The target was 6,7-dimethyl-8-ribityllumazine synthase, a bacterial enzyme of riboflavin biosynthesis. Its sequence was: MLENSQANRVFDESVCGDLKDSSKRFAIIVSTYNSDISSGLLNGCLKALDECNISESQYKVVETDGAFELPLLAKICAESFDAVICLGAVIKGDTAHFDYVAGECARGLQEVSLGCQKPIIFGVLTTLTLEQAIVRSSDDSHNKGYESALTALKMCSLCDKLKKIE

The site was a short helix with its flanking loops and the edge of a neighboring helix. Against it lay a helical minibinder of 81 residues, with the starting sequence: GLSPEEGYDQAVAETGSPDRVARAIAEHAYRRYEAVRDSPDEEERRRKLRDARKVLRVVIRKITDPEDRAKFERQLREVEQ

Backbone model:
């Protein structure tokens, strides 16, 4: 019991699902608006994939200008990849565009995921401040990109198991 | 928008981890300086240098670990040159 509560088990292989040594392929779509934040998210994502033994031949990184473009690109990528990891940052600024961009991105990605029955991971930070985004894109276990990669792997494994039951 | 101190405070409120927040913000500020250090765009370089310096001065005071503080104080001296 106590051994399973240790805080530094974030990198335990059990968090990778059953996809070690699988042939699954991933698209990673990175919004480059706020490019320094997005670079941190990508680095975290790639670190998680590497720690779970996902080779570089198993993923492709695609860059786009903003988060609003992510749903269309995810839909296109879903035709050829087993899962799509979308990374970016939408930070509430001095404009009214925050809620519109963040909301439509989240809604659009969920619509794609349900439509294609594949994991489409919302690894997009939607924060009130730049500092919150910086913290969530830093090189530690709280990196949203790192978490998103783990979620993609777990979802691929779970979806495969559910489809096998039938 | 928000001052560097206000941004720090809001991130601490979310995470509960003052030293982690300060370290992450300091590292980000230094990386922004690194990205433009050799840029030919002098106006952009000067603006981002000012921003990085301002942020580093605020968050270094929040770091309690002496080794981390010394590291970021060294980075601040580089940015101020």

Binder helices 1 and 2 covered target Glu131, Gln132, Ile134 and Val135, with target Asp36, Thr129, Asp140 and His142 around the rim. All structures and outcomes here were computed predictions, and none was tested by experiment. Each variant was made from and compared with the current lead, initially the starting design.

The binder was first changed by His28Leu + Asp38Gly. His28, on helix 2, had hydrogen-bonded to target Asp36 and rested against target Ile134, while Asp38 sat in a loop without lasting target contact. What followed for predicted binding was a large impairment. The variant could not be placed reliably on the target. Leucine cannot hydrogen-bond through its side chain and glycine may have loosened the loop, so either could have been responsible.

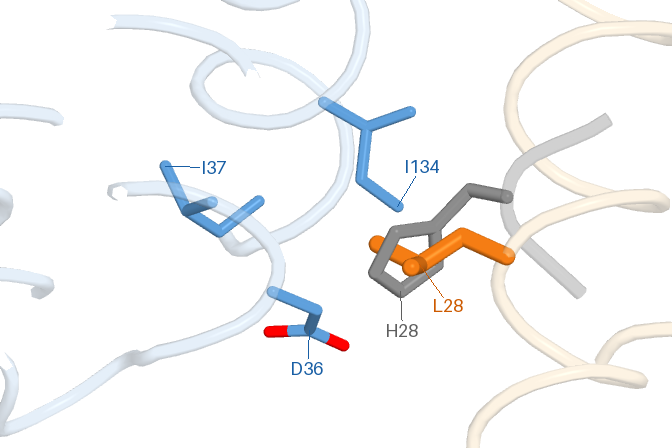
His28Leu is shown with the old side chain in gray, the new one in orange, and target Asp36, Ile37 and Ile134 in blue. Only one of the repeated predictions is pictured each time, with dashes for its possible hydrogen bonds; the text goes by what most predictions agree on, which may be fewer bonds.

Gly7Asn replaced a helix 1 glycine that only grazed target Glu131. Taken on its own, it appeared to disfavor binding in the prediction. No dependable binding mode emerged, perhaps because there was little room for a side chain at this spot.

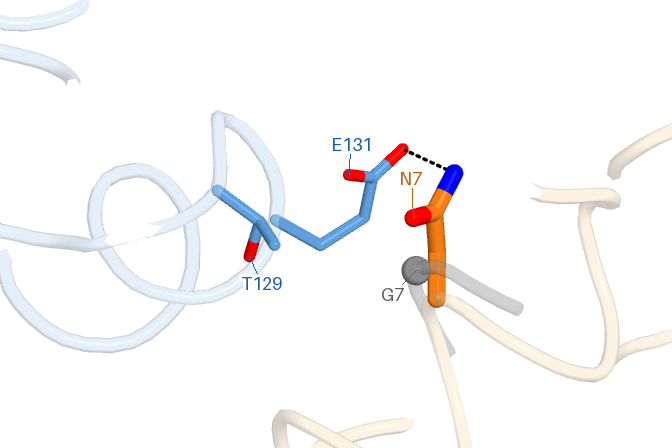
Gly7Asn is shown near target Thr129 and Glu131.

Glu14Thr + Val21Phe altered a helix 1 residue lying against target Gln132 and a helix 2 residue lying against target Val135. As modeled, the pair appeared to impair binding severely, and the binder's position became uncertain. Phenylalanine may have been too bulky for the valine's space, although threonine, which suits helices poorly, could also have contributed.

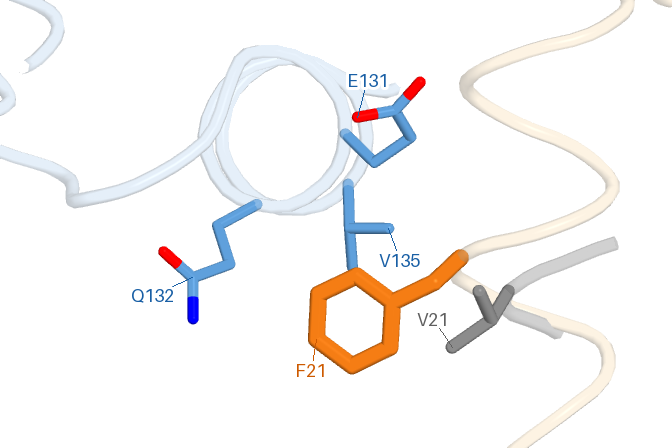
Val21Phe is overlaid on the lead's pose, with target Glu131, Gln132 and Val135.

In Tyr8Arg + Arg20Thr, the tyrosine on helix 1 had brushed target Glu131, and the arginine on helix 2 had formed a salt bridge with target Asp140 and leaned on His142. The predicted verdict was greatly reduced binding. No clear complex formed in the model. Threonine lacks the reach and charge for that salt bridge, a plausible cost that could not be separated from the effect of Tyr8Arg.

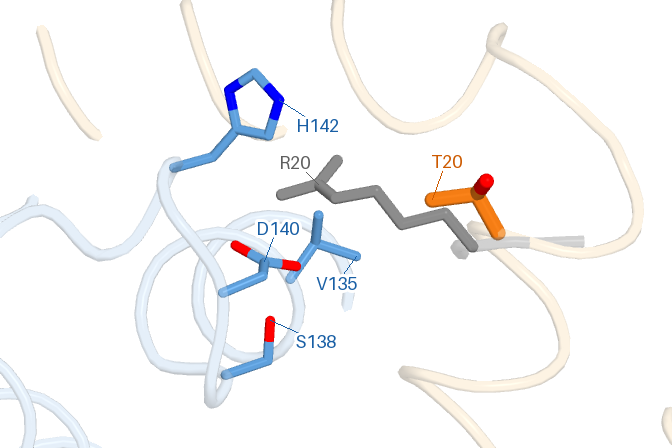
Arg20Thr is overlaid on the lead's pose, with target Ser138, Asp140 and His142.

Pro4Lys, early in helix 1 where proline just reached target Glu131, had a roughly neutral influence on predicted binding. The lysine touched Glu131 just as faintly, and binder Glu14 lost its contact with target Gln132. The opposite charges formed no salt bridge, probably because the position was too peripheral, and the substitution was not kept.

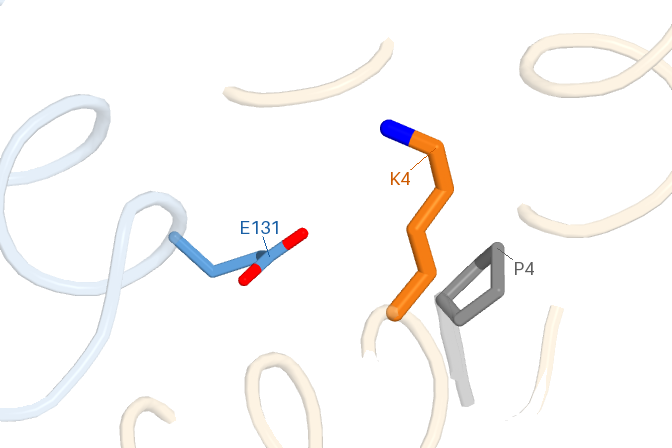
Pro4Lys is shown beside target Glu131.

Helix 1 was next changed by Ala11Gln + Glu14Leu. Ala11 had nestled against target Glu131 and Gln132, and Glu14 against Gln132. A steep decline in predicted binding followed, with no trustworthy placement of the binder. Glutamine may have crowded a gap sized for a methyl group, while leucine removed a polar neighbor of Gln132.

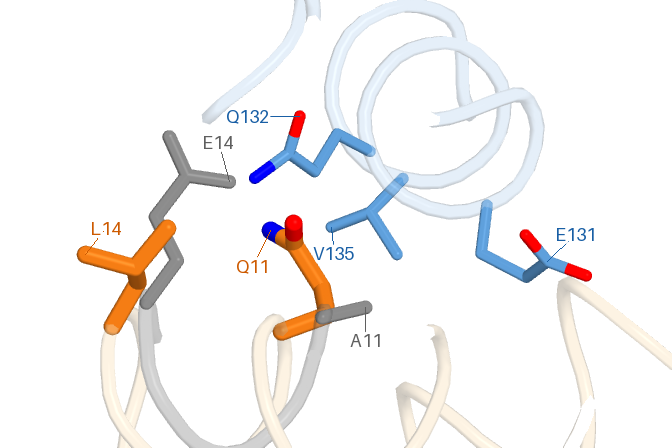
Ala11Gln + Glu14Leu is shown with target Glu131, Gln132 and Val135.

Arg20Phe removed the arginine that paired with target Asp140 and touched His142. By itself, it appeared to disfavor modeled binding. The binder adopted a different pose, with the ring against target Asp36, Ile37, Ile134 and Ser137. This suggested that arginine helped hold the binder beside the acidic loop, and that new packing elsewhere did not compensate.

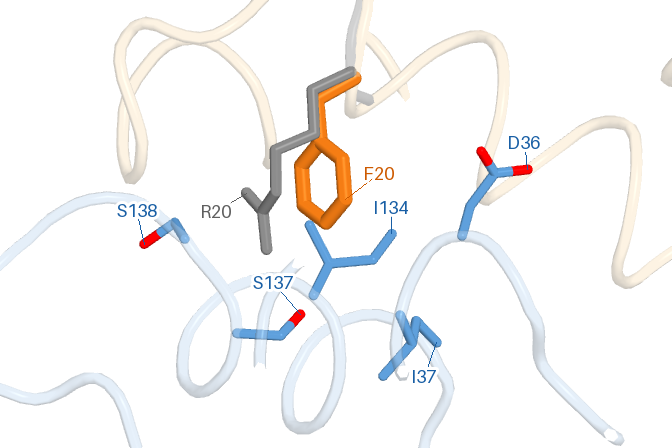
Arg20Phe is shown with the old binder overlaid on the new pose, near target Asp36, Ile37, Ile134 and Ser137.

Tyr8Phe + Arg32Leu changed the tyrosine that skimmed target Glu131 and the helix 2 arginine that formed a salt bridge with target Asp36. When modeled, it appeared to impair binding greatly, leaving no well-defined interface. Losing the charge pair seemed a likelier cause than losing a peripheral hydroxyl, but neither was tested alone.

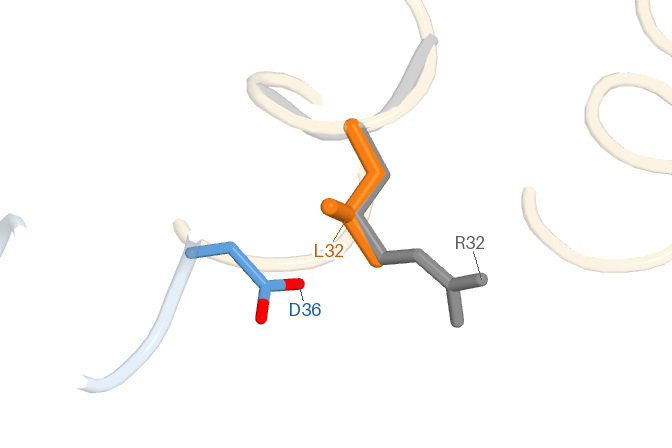
Arg32Leu is overlaid on the lead's pose, beside target Asp36.

Gly7Arg + Ala24Lys put long, positive side chains in place of the glycine near target Glu131 and the helix 2 alanine on target Val135. The computed verdict was much weaker binding. The binder found no convincing position, so the added bulk may have outweighed any attraction to the acidic surface.

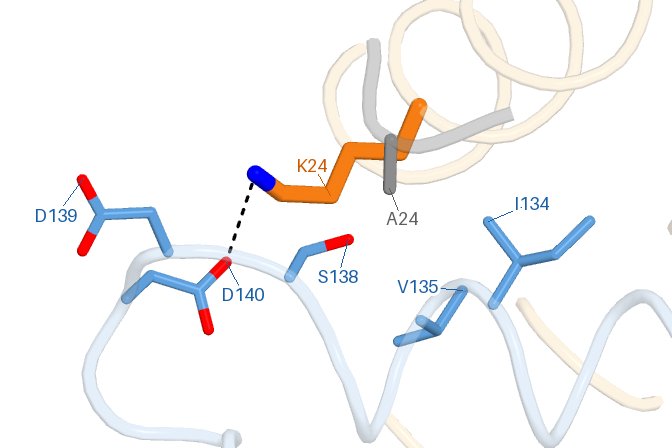
Ala24Lys is shown with target Ile134, Val135, Ser138 and Asp140.

Gln10Asp + Thr15Asp lay on helix 1, where Gln10 had rested on target Thr129 and Thr15 had scarcely reached target Val135. This pair within the binding region favored predicted binding and became the current lead. Asp10 hydrogen-bonded to target Thr129 and Gln132, and Asp15 settled against Val135, while binder His28 lost its contact with target Asp36. The short carboxylate at position 10 seemed well placed to accept bonds from a hydroxyl and an amide, although the gain could be credited only to the pair.

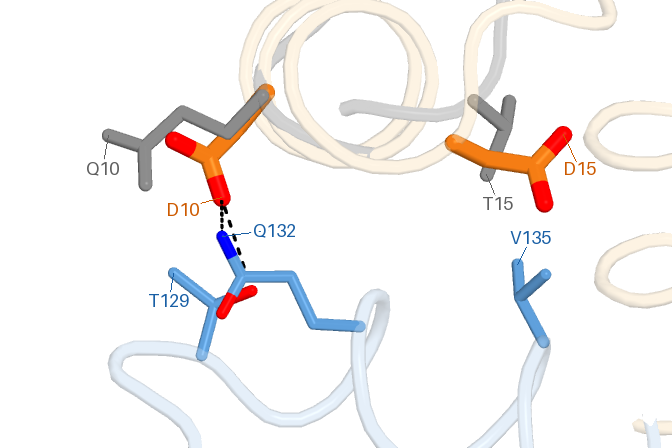
Gln10Asp + Thr15Asp is shown with target Thr129, Gln132 and Val135.

The new lead was changed by Ile25Ala, shortening a helix 2 side chain that lay against target Glu131. What followed was a large loss of predicted binding, without a reliable pose. Alanine probably left a hollow where a larger hydrophobic side chain had covered the glutamate's carbon stem.

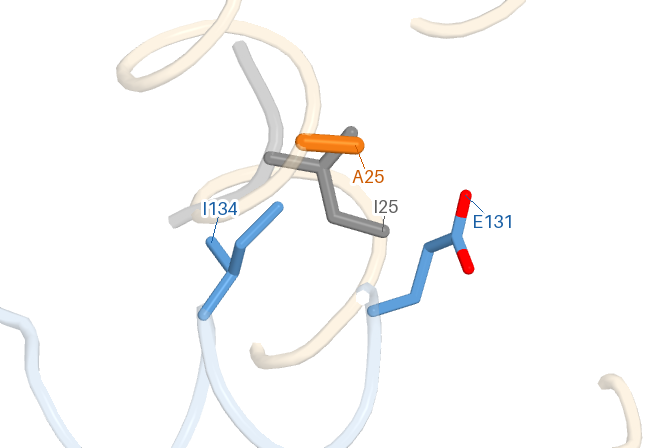
Ile25Ala is overlaid on the lead's pose, with target Glu131 and Ile134.

Ala24Ile + His28Tyr enlarged helix 2 residues that touched target Val135 and Ile134, respectively. Taken together, they appeared to disfavor binding in the model. Ile24 reached target Ile134, Val135 and Ser138, and Tyr28 hydrogen-bonded to target Asp36 while contacting Ile37 and Ile134. On helix 1, Ala11 regained contact with target Gln132, but Asp10 traded its hydrogen bonds to Thr129 and Gln132 for simple packing on Thr129. The extra bulk may have shifted the binder enough to spoil those bonds.

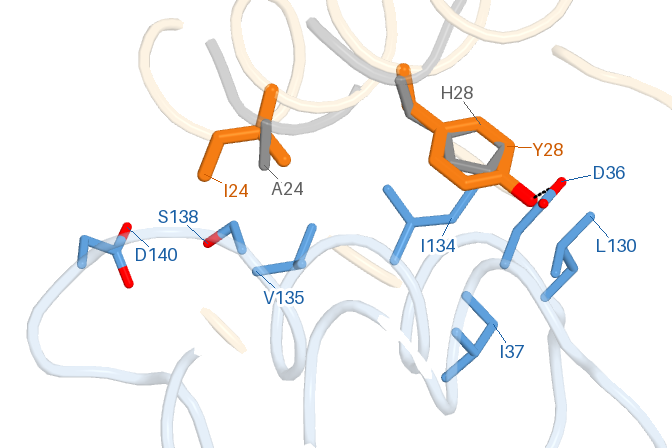
Ala24Ile + His28Tyr is shown with target Asp36, Ile37, Ile134, Val135 and Ser138.

Ala11His introduced a ring where alanine sat against target Glu131. Modeled alone, it appeared to impair binding sharply, and no credible arrangement remained. Like the earlier variant containing Ala11Gln, it pointed to a space that admitted only a small side chain.

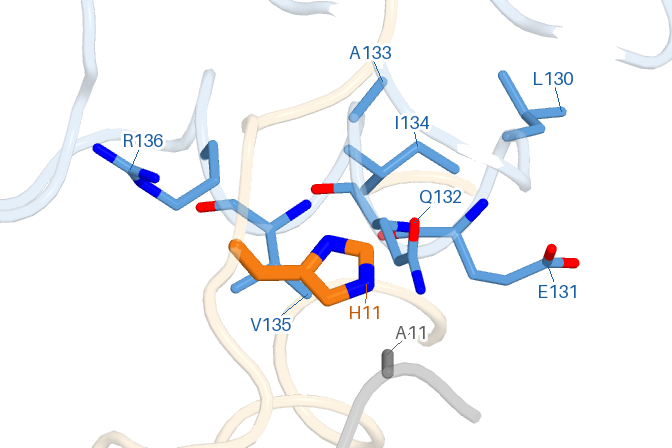
Ala11His is overlaid on the lead's pose, with target Glu131, Gln132 and Val135.

Ile25Ala + Val58Leu again shortened the residue on target Glu131, and also enlarged a helix 3 valine with no consistent target contact. The verdict was a large predicted reduction in binding. The binder's placement was again unresolved, and Leu58 evidently did not make up for the missing volume at position 25.

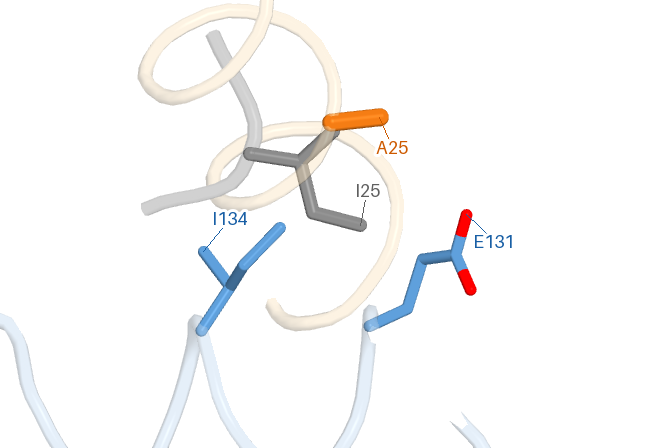
Ile25Ala from this pair is overlaid on the lead's pose, with target Glu131 and Ile134.

Ile25Leu exchanged the isoleucine on target Glu131 for its isomer. This substitution within the binding region favored predicted binding and was carried forward. Leu25 kept the Glu131 contact and also reached target Ile134, while binder Asp10 added packing on target Thr129 to its hydrogen bonds. Leucine branches farther from the backbone, which probably brought the same hydrophobic volume closer to Ile134.

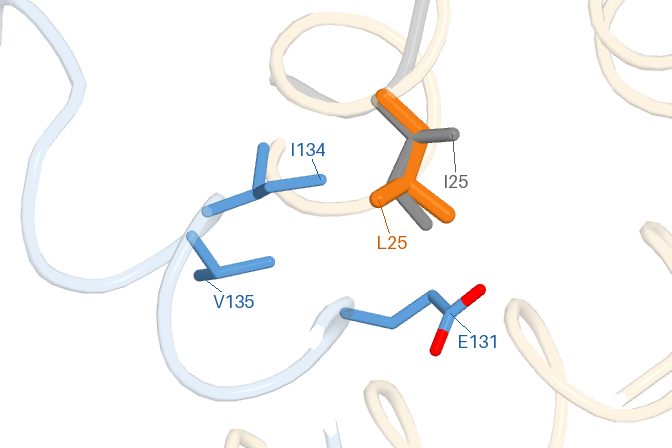
Ile25Leu is shown with target Glu131, Ile134 and Val135.

The best design overall carried Gln10Asp + Thr15Asp + Ile25Leu. It had a confidently modeled interface and was predicted to bind far better than the starting design. Its sequence was: GLSPEEGYDDAVAEDGSPDRVARALAEHAYRRYEAVRDSPDEEERRRKLRDARKVLRVVIRKITDPEDRAKFERQLREVEQ

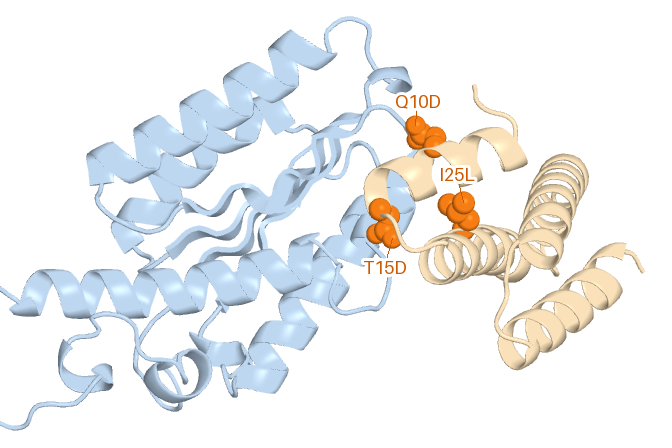
The final complex is shown with the target in pale blue, the binder in pale orange, and the side chains that differ from the start as orange spheres.

The predictions favored a closely fitted hydrophobic center, with binder Val21 and Ala24 on target Val135, Leu25 spanning target Glu131 and Ile134, and His28 on Ile134. At binder position 25, leucine was preferred to isoleucine and alanine fared much worse. Positions 7 and 11 did best as glycine and alanine.

Around that center they favored polar residues: binder Asp10 bonding to target Thr129 and Gln132, introduced together with Asp15; Glu14 against target Gln132; Arg20 beside target Asp140 and His142; and Arg32 paired with target Asp36. Single substitutions argued against enlarging binder positions 7 or 11, shrinking position 25, or putting phenylalanine at position 20. Paired substitutions also cautioned, less directly, against adding bulk at positions 21 and 24 or replacing Glu14, His28 or Arg32.